Researcher: The target is NAD(P)H-quinone oxidoreductase subunit O from Prochlorococcus marinus: MTDSIPKKPFKKGSLVFVDRENYIKSIEALASDDDLPNYVFEGPGEILSVKDEYAQVRWRRPVPDVWLKLDQLKEYTQ

The starting antibody Fv, with heavy (HC) and light (LC) chains each numbered sequentially, is: VH: QVQLVQSGAEVKKPGASVKVSCKAFGYTSDKYNIHWVRQAPGQGLEWVGWIKFKSGVTNYAQKFQGRVTMTRDTSISTAYMELSRLRSDDTAVYYCARLDFFIRGFAIWGQGTMVTVSS VL: DIQMTQSPSSVSASVGDRVTIACRASESVNIFLNWYQQRPGKAPQLLIYAAGDLHSGVPSRFSGSGSGTDFTLTINSLQPEDFATYYCQQLYRLPLTFGGGTKLEIK

A model of the two together, with the target as the first chain:
């Protein structure tokens, strides 16, 4: 492992998307629908709050806000 | 708009099998998981397992492993739960319910199917 | 398995009362604790998910709080339609497990 690059912690207002590789491997994926809509993997979602290892994310769609594990999220840069 | 409709009540003898159906209405895709939850008369709720409707992959609670089989027929949007070697303590209302990623809760339930196991 | 313990098992209350129901998990479930209402002869109905998020169409007199192992459901200004059985349920780890229920009775 070379130098680690510090990343800003996700916080309210951060724009994110779900990392497909990390989500598919997660134990949380086992109890849910087989596939997520593509917009979850494309982003952006907006973090509304953070609690321990989870963030509540709002999508730009008329769908409920969802709690996602922080290690499944990547920063949306666009 | 999404609705789950279950098959009618069943009366069975100990040692028999029962197969309960759960038909989904208002879905636009086959990307949903169906969970089964039962409730004995006057008792609480007990999770039986789930089936991923598209892939057919299942997960059963350990208590039911070896006696329960969950299947689906994608052509008619119907999931099934079969319980074998019935005992009197399998008497319960059996519910199907949908779990999805966003809510992470059972927001949509079937009406329940009463299964009575008696001599 | 994560055991869910509800208290009290039953409670008598009057219309307009404030009622609080407790749910305790045998190990942390983070925020993934749901509350259901079940009226006699009906399927359970989701009230609250993720400890404190109201499901669509649920009246604001219902609220939930807690994280980790200790959770509460509060009903402010009890209405006649609120007399039912309430279940907590963890959705953090398989097998999914429910509390034993709390029956809310009039008077």
């Amino acid at each position: 492992m070379t130098d680690s690059i510090p990343k800003k912690p996700f916080k309210k207002g951060s724009l994110v998307f779900v990392d497909r590789e990390n989500y598919i491997k997660s134990i949380e994926a086992l109890a849910s629908d087989d596939d997520l809509p593509n917009y979850v993997f494309e982003g952006p979602g907006e973090i509304l709050s953070v609690k321990d290892e989870y963030a509540q994310v709002r999508w730009r769609r008329p769908v409920p806000d969802v709690w996602l594990k922080l290690d499944q999220l990547k920063e949306y840069t666009q | 708009q999404v609705q789950l409709v279950q098959s009618g009540a069943e009366v069975k003898k100990p040692g028999a099998s029962v197969k309960v159906s759960c038909k989904a209405f208002g879905y636009t895709s086959d990307k949903y998981n169906i969970h089964w939850v039962r409730q004995a008369p006057g008792q609480g709720l007990e999770w039986v397992g789930w089936i991923k409707f598209k892939s057919g992959v299942t997960n059963y609670a350990q208590k039911f492993q070896g006696r329960v089989t969950m299947t689906r027929d994608t052509s008619i949007s119907t999931a099934y739960m079969e319980l074998s070697r019935l005992r009197s303590d399998d008497t319960a209302v059996y519910y199907c319910a949908r779990l999805d990623f966003f809510i992470r809760g059972f927001a949509i339930w079937g009406q329940g199917t009463m299964v009575t196991v008696s001599s | 398995d994560i055991q869910m313990t509800q208290s009290p098992s039953s409670v008598s209350a009057s219309v307009g009362d404030r009622v609080t129901i407790a749910c305790r998990a045998s190990e942390s479930v983070n925020i993934f604790l749901n509350w259901y209402q079940q009226r006699p002869g009906k399927a359970p109905q989701l009230l609250i998910y993720a400890a404190g998020d109201l499901h669509s169409g649920v009246p604001s007199r219902f609220s939930g709080s807690g994280s980790g192992t200790d959770f509460t459901l509060t009903i402010n200004s009890l209405q006649p339609e609120d007399f039912a059985t309430y279940y907590c349920q963890q959705l953090y780890r398989l097998p999914l497990t429910f509390g034993g229920g709390t029956k809310l009775e009039i008077k």

Modeller: Every structure and binding outcome discussed here is a computational prediction, with no measurement behind it.

Researcher: The first round changes HC Phe102 to Trp and LC Ile31 to Val. What happens?

Modeller: The pair is predicted to improve binding greatly and becomes the baseline for further mutations. In CDR-H3, Phe102 lies against target Pro37, Val40, Pro64 and Val66. Trp keeps these and also reaches Trp59 and Val63. In CDR-L1, the shorter Val retains target Trp67 but loses Lys51 in this model. The larger ring probably fills a hydrophobic patch more completely, though neither mutation is tested alone.

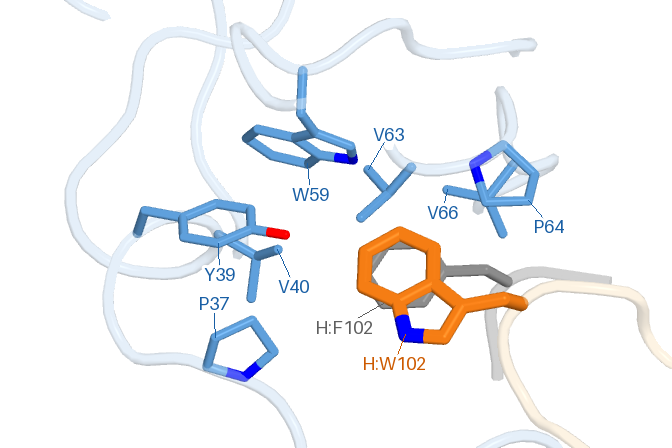
HC Phe102 (gray) to Trp (orange), with target residues in blue, including Pro37, Val40, Trp59, Val63, Pro64 and Val66. Only one of the repeated predictions is pictured each time, with dashes for its possible hydrogen bonds; the text goes by what most predictions agree on, which may be fewer bonds.

Researcher: What about HC Asn33 to Leu, HC Trp102 to Tyr and LC Phe32 to Asp?

Modeller: That design is far inferior by the score and is dropped. It cannot be placed reliably on the target, so only the old contacts offer clues. HC Asn33 hydrogen-bonds to the backbone of target Leu30 and Ala31, which a Leu side chain cannot do. HC Trp102 covers the hydrophobic patch, and LC Phe32 meets target Tyr54 and Trp67. Disturbing any of these could contribute.

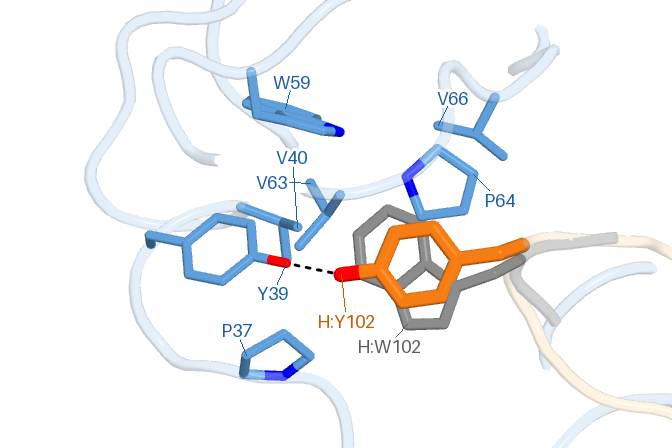
HC Trp102 to Tyr beside target Pro37, Val40, Trp59 and Val66.

Researcher: And HC Lys54 to Ser with LC Asn30 to Ser and LC Leu96 to Phe?

Modeller: This set is superior by the score, so all three join the baseline. LC Ser30 hydrogen-bonds to target Asp52, replacing Asn's contacts with Lys51. In CDR-L3, Phe96 reaches target Ala31, whereas Leu has no stable partner. In CDR-H2, Lys54 also lacks one, and Ser only grazes target Asp34. The new hydrogen bond and added packing are plausible causes, but their shares cannot be separated.

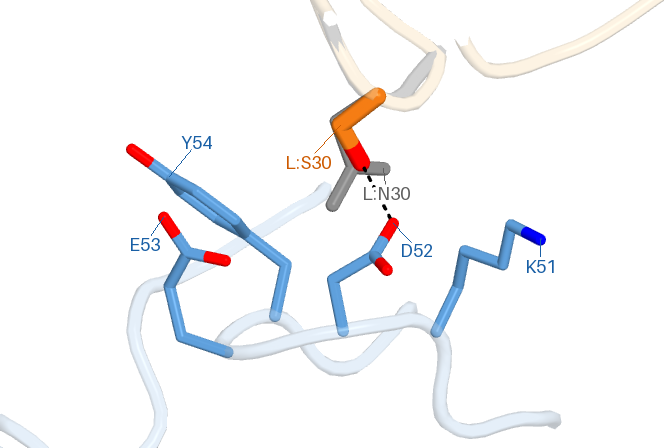
LC Asn30 to Ser with target Lys51, Asp52, Glu53 and Tyr54.

Researcher: How does LC Phe32 to Lys fare?

Modeller: Predicted binding is about unchanged, and Phe stays. The ring contacts target Tyr54 and Trp67, while Lys keeps only Tyr54, perhaps through its hydrocarbon stem. New hydrogen bonds elsewhere, including one from HC Ser29 to target Asp35, may offset the loss.

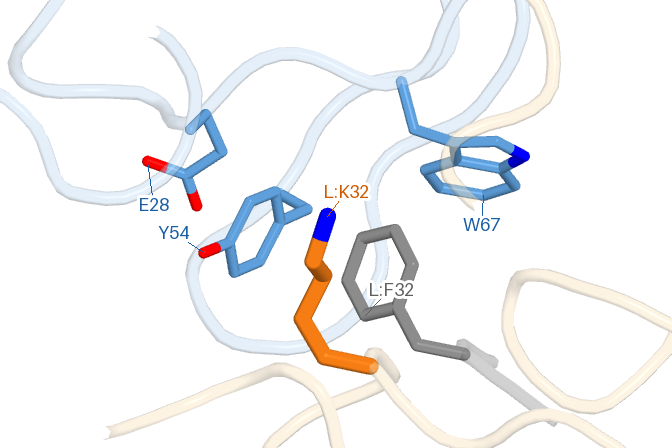
LC Phe32 to Lys near target Glu28, Tyr54 and Trp67.

Researcher: What does LC Asp53 to Leu do?

Modeller: It is roughly level by the score, so the baseline stands. Both side chains at this CDR-L2 position merely brush target Gln56, which may be why exchanging a charge for a hydrophobic group matters so little.

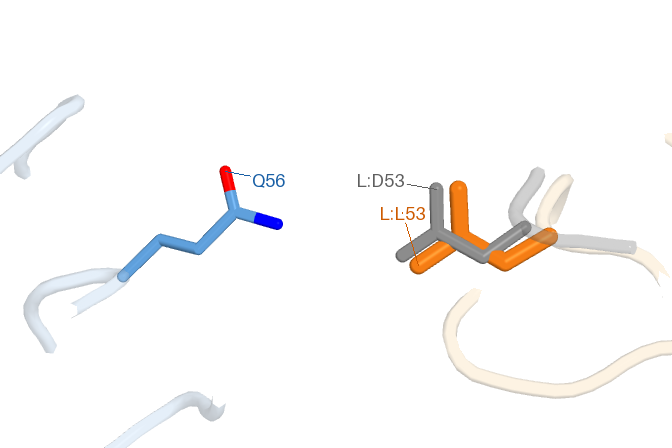
LC Asp53 to Leu next to target Gln56.

Researcher: And HC Asp100 to Ser?

Modeller: There is no appreciable change in predicted binding, and Asp is retained. This CDR-H3 residue sits near target Asp33, pairing like charges. Ser removes that repulsion and makes faint contact with target Ser32. However, HC Lys52 loses its salt bridge to target Asp34, and CDR-H3 loses packing against target Pro64, so the effects may cancel.

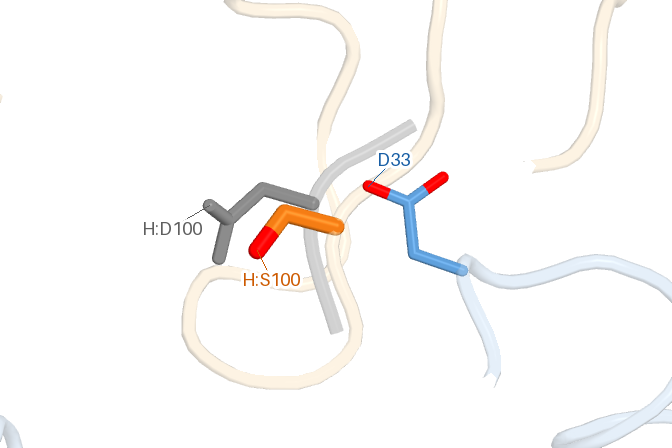
HC Asp100 to Ser beside target Asp33.

Researcher: Next door, what comes of HC Leu99 to Tyr?

Modeller: It is predicted to impair binding, so Leu stays. Both residues rest against target Ala31 and Ser32, so the direct contacts don't explain the result. CDR-H1 does rearrange, losing hydrogen bonds to target Leu30 and Asp34 while gaining others. The bulkier ring may disturb how this stretch of target sits against the heavy chain.

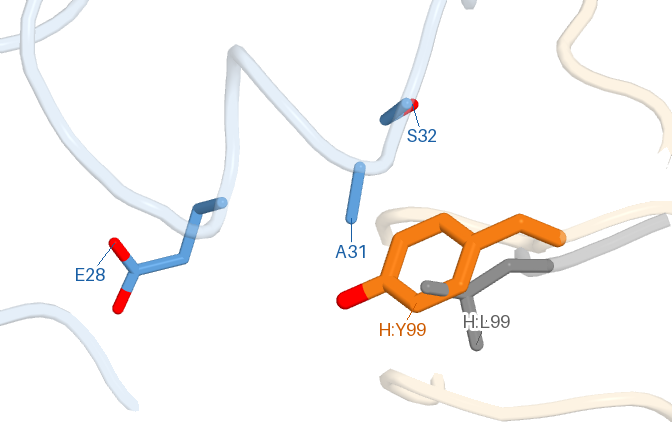
HC Leu99 to Tyr with target Glu28, Ala31 and Ser32.

Researcher: How about the round combining HC His35 to Arg, HC Leu99 to Gln and LC Tyr49 to Met?

Modeller: By the score it is far inferior, and none is kept. In CDR-H1, Arg preserves His35's hydrogen bond to the target Ala31 backbone. HC Gln99 gives up Leu's packing and scarcely reaches target Asp33. In the LC framework, Met49 loses Tyr's marginal contact with target Pro64. A long charged residue and a polar one may suit the surroundings of target Ala31 poorly, but no single cause is isolated.

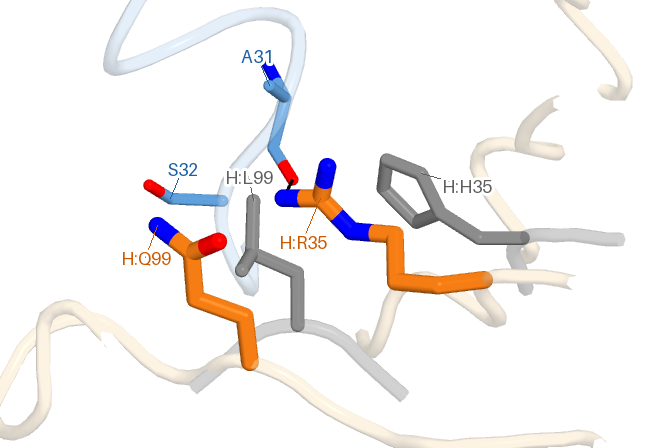
HC His35 to Arg and HC Leu99 to Gln around target Ala31 and Ser32.

Researcher: What follows from HC Lys31 to Gly plus LC Val31 to Pro?

Modeller: Together they are predicted to impair binding, leaving the baseline as it is. In CDR-H1, Gly keeps the main-chain hydrogen bond to target Asp34 but lacks Lys's packing against Asp34 and Asp35. LC Val31 touches target Lys51 and Trp67 in the current baseline, while Pro touches only Trp67. The neighbouring bond from LC Ser30 to target Asp52 also disappears.

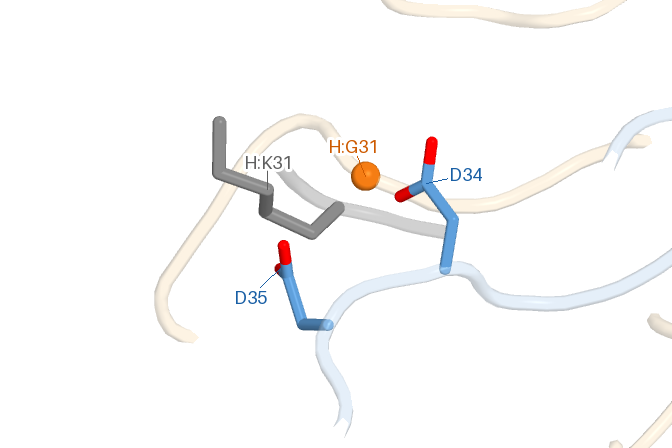
HC Lys31 to Gly beside target Asp34 and Asp35.

Researcher: And HC Leu99 to Lys with LC Asp53 to Thr?

Modeller: The result is inferior by the score and is set aside. Lys trades Leu's packing against target Ala31 and Ser32 for a hydrogen bond to Ser32, and the HC Lys52 salt bridge is lost. LC Thr53, like Asp, hardly meets target Gln56. Since that position also tolerates Leu, HC Lys99 is the likelier cause.

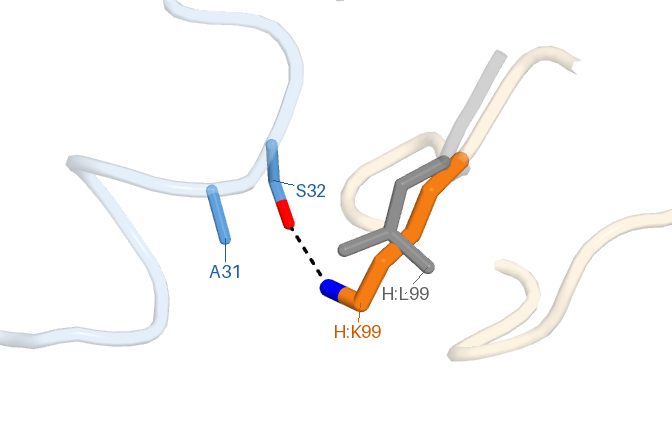
HC Leu99 to Lys near target Ala31 and Ser32.

Researcher: What does HC Lys31 to Gly do alone?

Modeller: It is slightly superior by the score and enters the baseline. The main-chain bond to target Asp34 survives without the side-chain packing. No new contact explains the small gain, though Gly's flexibility might help. This points to LC Pro31 as the problem in the earlier pair, perhaps because its ring constrains CDR-L1.

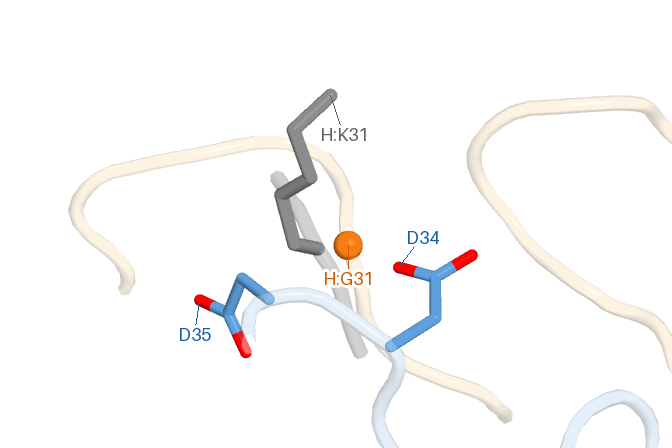
HC Lys31 to Gly with target Asp34 and Asp35.

Researcher: From there, what about HC Gly31 to His, HC Lys52 to Ile and LC Val31 to Lys?

Modeller: These are predicted to impair binding severely and are not carried forward. In CDR-H2, Lys52 forms a salt bridge with target Asp34 and hydrogen-bonds to the backbone of Ala29 and Ser32. Ile can do neither and only skims target Leu30. HC His31 gains a hydrogen bond to target Asp35, and LC Lys31 keeps Val's partners. Losing HC Lys52's charged amino group is therefore the leading, though unisolated, explanation.

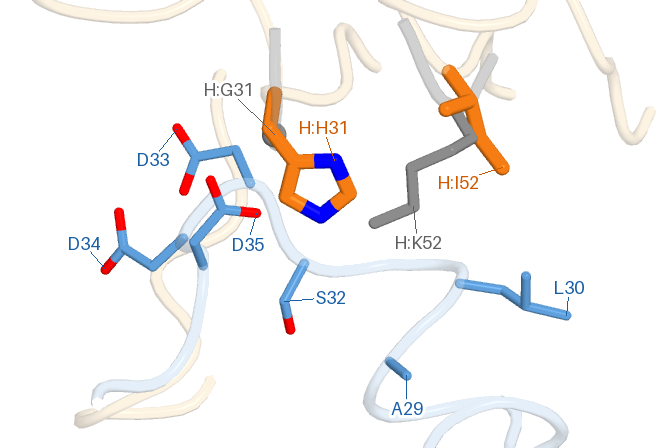
HC Lys52 to Ile and HC Gly31 to His with target Ala29, Leu30, Ser32, Asp34 and Asp35.

Researcher: How does LC Tyr92 to Phe compare?

Modeller: Phe is inferior by the score, so Tyr remains. In CDR-L3, Tyr lies against target Glu53 and Tyr54 and hydrogen-bonds to Glu53. Phe keeps only the Tyr54 contact, suggesting that the hydroxyl is a useful donor to this acidic loop.

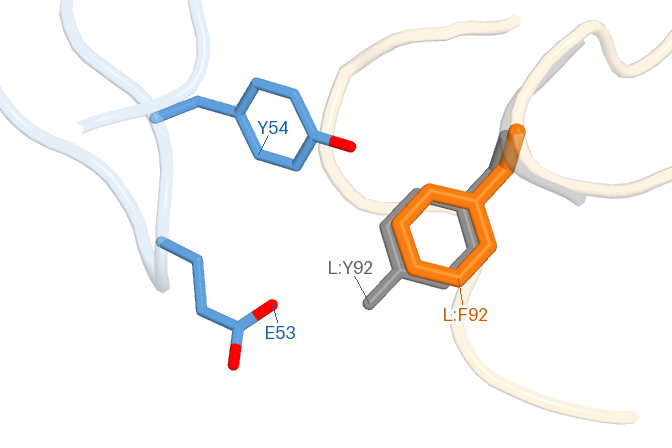
LC Tyr92 to Phe beside target Glu53 and Tyr54.

Researcher: And LC Tyr92 to Phe together with HC Asn33 to Ala and LC Phe32 to Pro?

Modeller: The combination about ties with the baseline by the score and is not adopted. HC Ala33 lacks Asn's side-chain hydrogen bonds but still touches target Ala31 and bonds to Ser32 through its backbone. LC Pro32 keeps target Tyr54 and loses Trp67, while LC Phe92 contacts Glu53 and Tyr54 without a hydrogen bond. The added mutations apparently offset the missing hydroxyl, possibly through new contacts such as HC Phe101 with target Asp33.

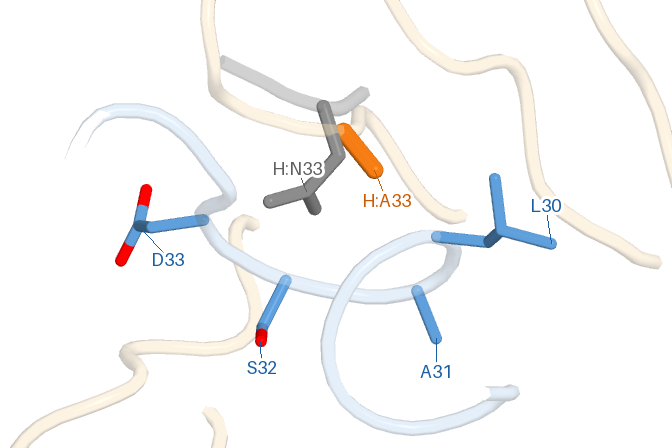
HC Asn33 to Ala among target Leu30, Ala31, Ser32 and Asp33.

Researcher: Which design is best overall?

Modeller: The baseline carrying HC Lys31 to Gly, Lys54 to Ser and Phe102 to Trp, with LC Asn30 to Ser, Ile31 to Val and Leu96 to Phe. It is far superior to the start by the score: VH: QVQLVQSGAEVKKPGASVKVSCKAFGYTSDGYNIHWVRQAPGQGLEWVGWIKFSSGVTNYAQKFQGRVTMTRDTSISTAYMELSRLRSDDTAVYYCARLDFWIRGFAIWGQGTMVTVSS VL: DIQMTQSPSSVSASVGDRVTIACRASESVSVFLNWYQQRPGKAPQLLIYAAGDLHSGVPSRFSGSGSGTDFTLTINSLQPEDFATYYCQQLYRLPFTFGGGTKLEIK

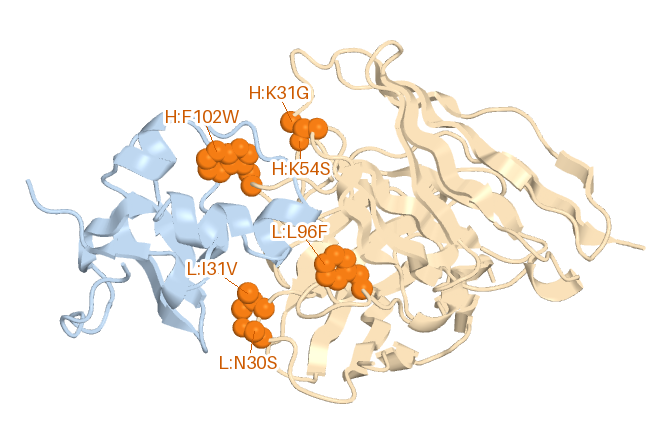
The final complex, with the target pale blue, the binder pale orange and side chains that differ from the start as orange spheres.

Researcher: So what does this target want from a binder?

Modeller: The predictions favor large aromatics on its hydrophobic surface: HC Trp102 at the patch around target Val40, Trp59 and Val63, with the unvaried HC Phe101 against Tyr23, Leu36, Val66 and Leu68. Along target Ala29 to Asp35, they favor hydrogen-bond donors and positive charge, notably HC Lys52, with a modest hydrophobic side chain, HC Leu99, beside target Ala31. At target Asp52 and Glu53, they favor the hydroxyls of LC Ser30 and Tyr92, with firmer evidence for Tyr.

LC positions 32 and 53 and HC position 100 tolerate some change, and HC position 31 needs no side chain. The predictions argue against Tyr at HC 99 and against removing the LC Tyr92 hydroxyl alone. Less directly, they argue against Gln or Lys at HC 99, Pro at LC 31 and a hydrophobic replacement for HC Lys52.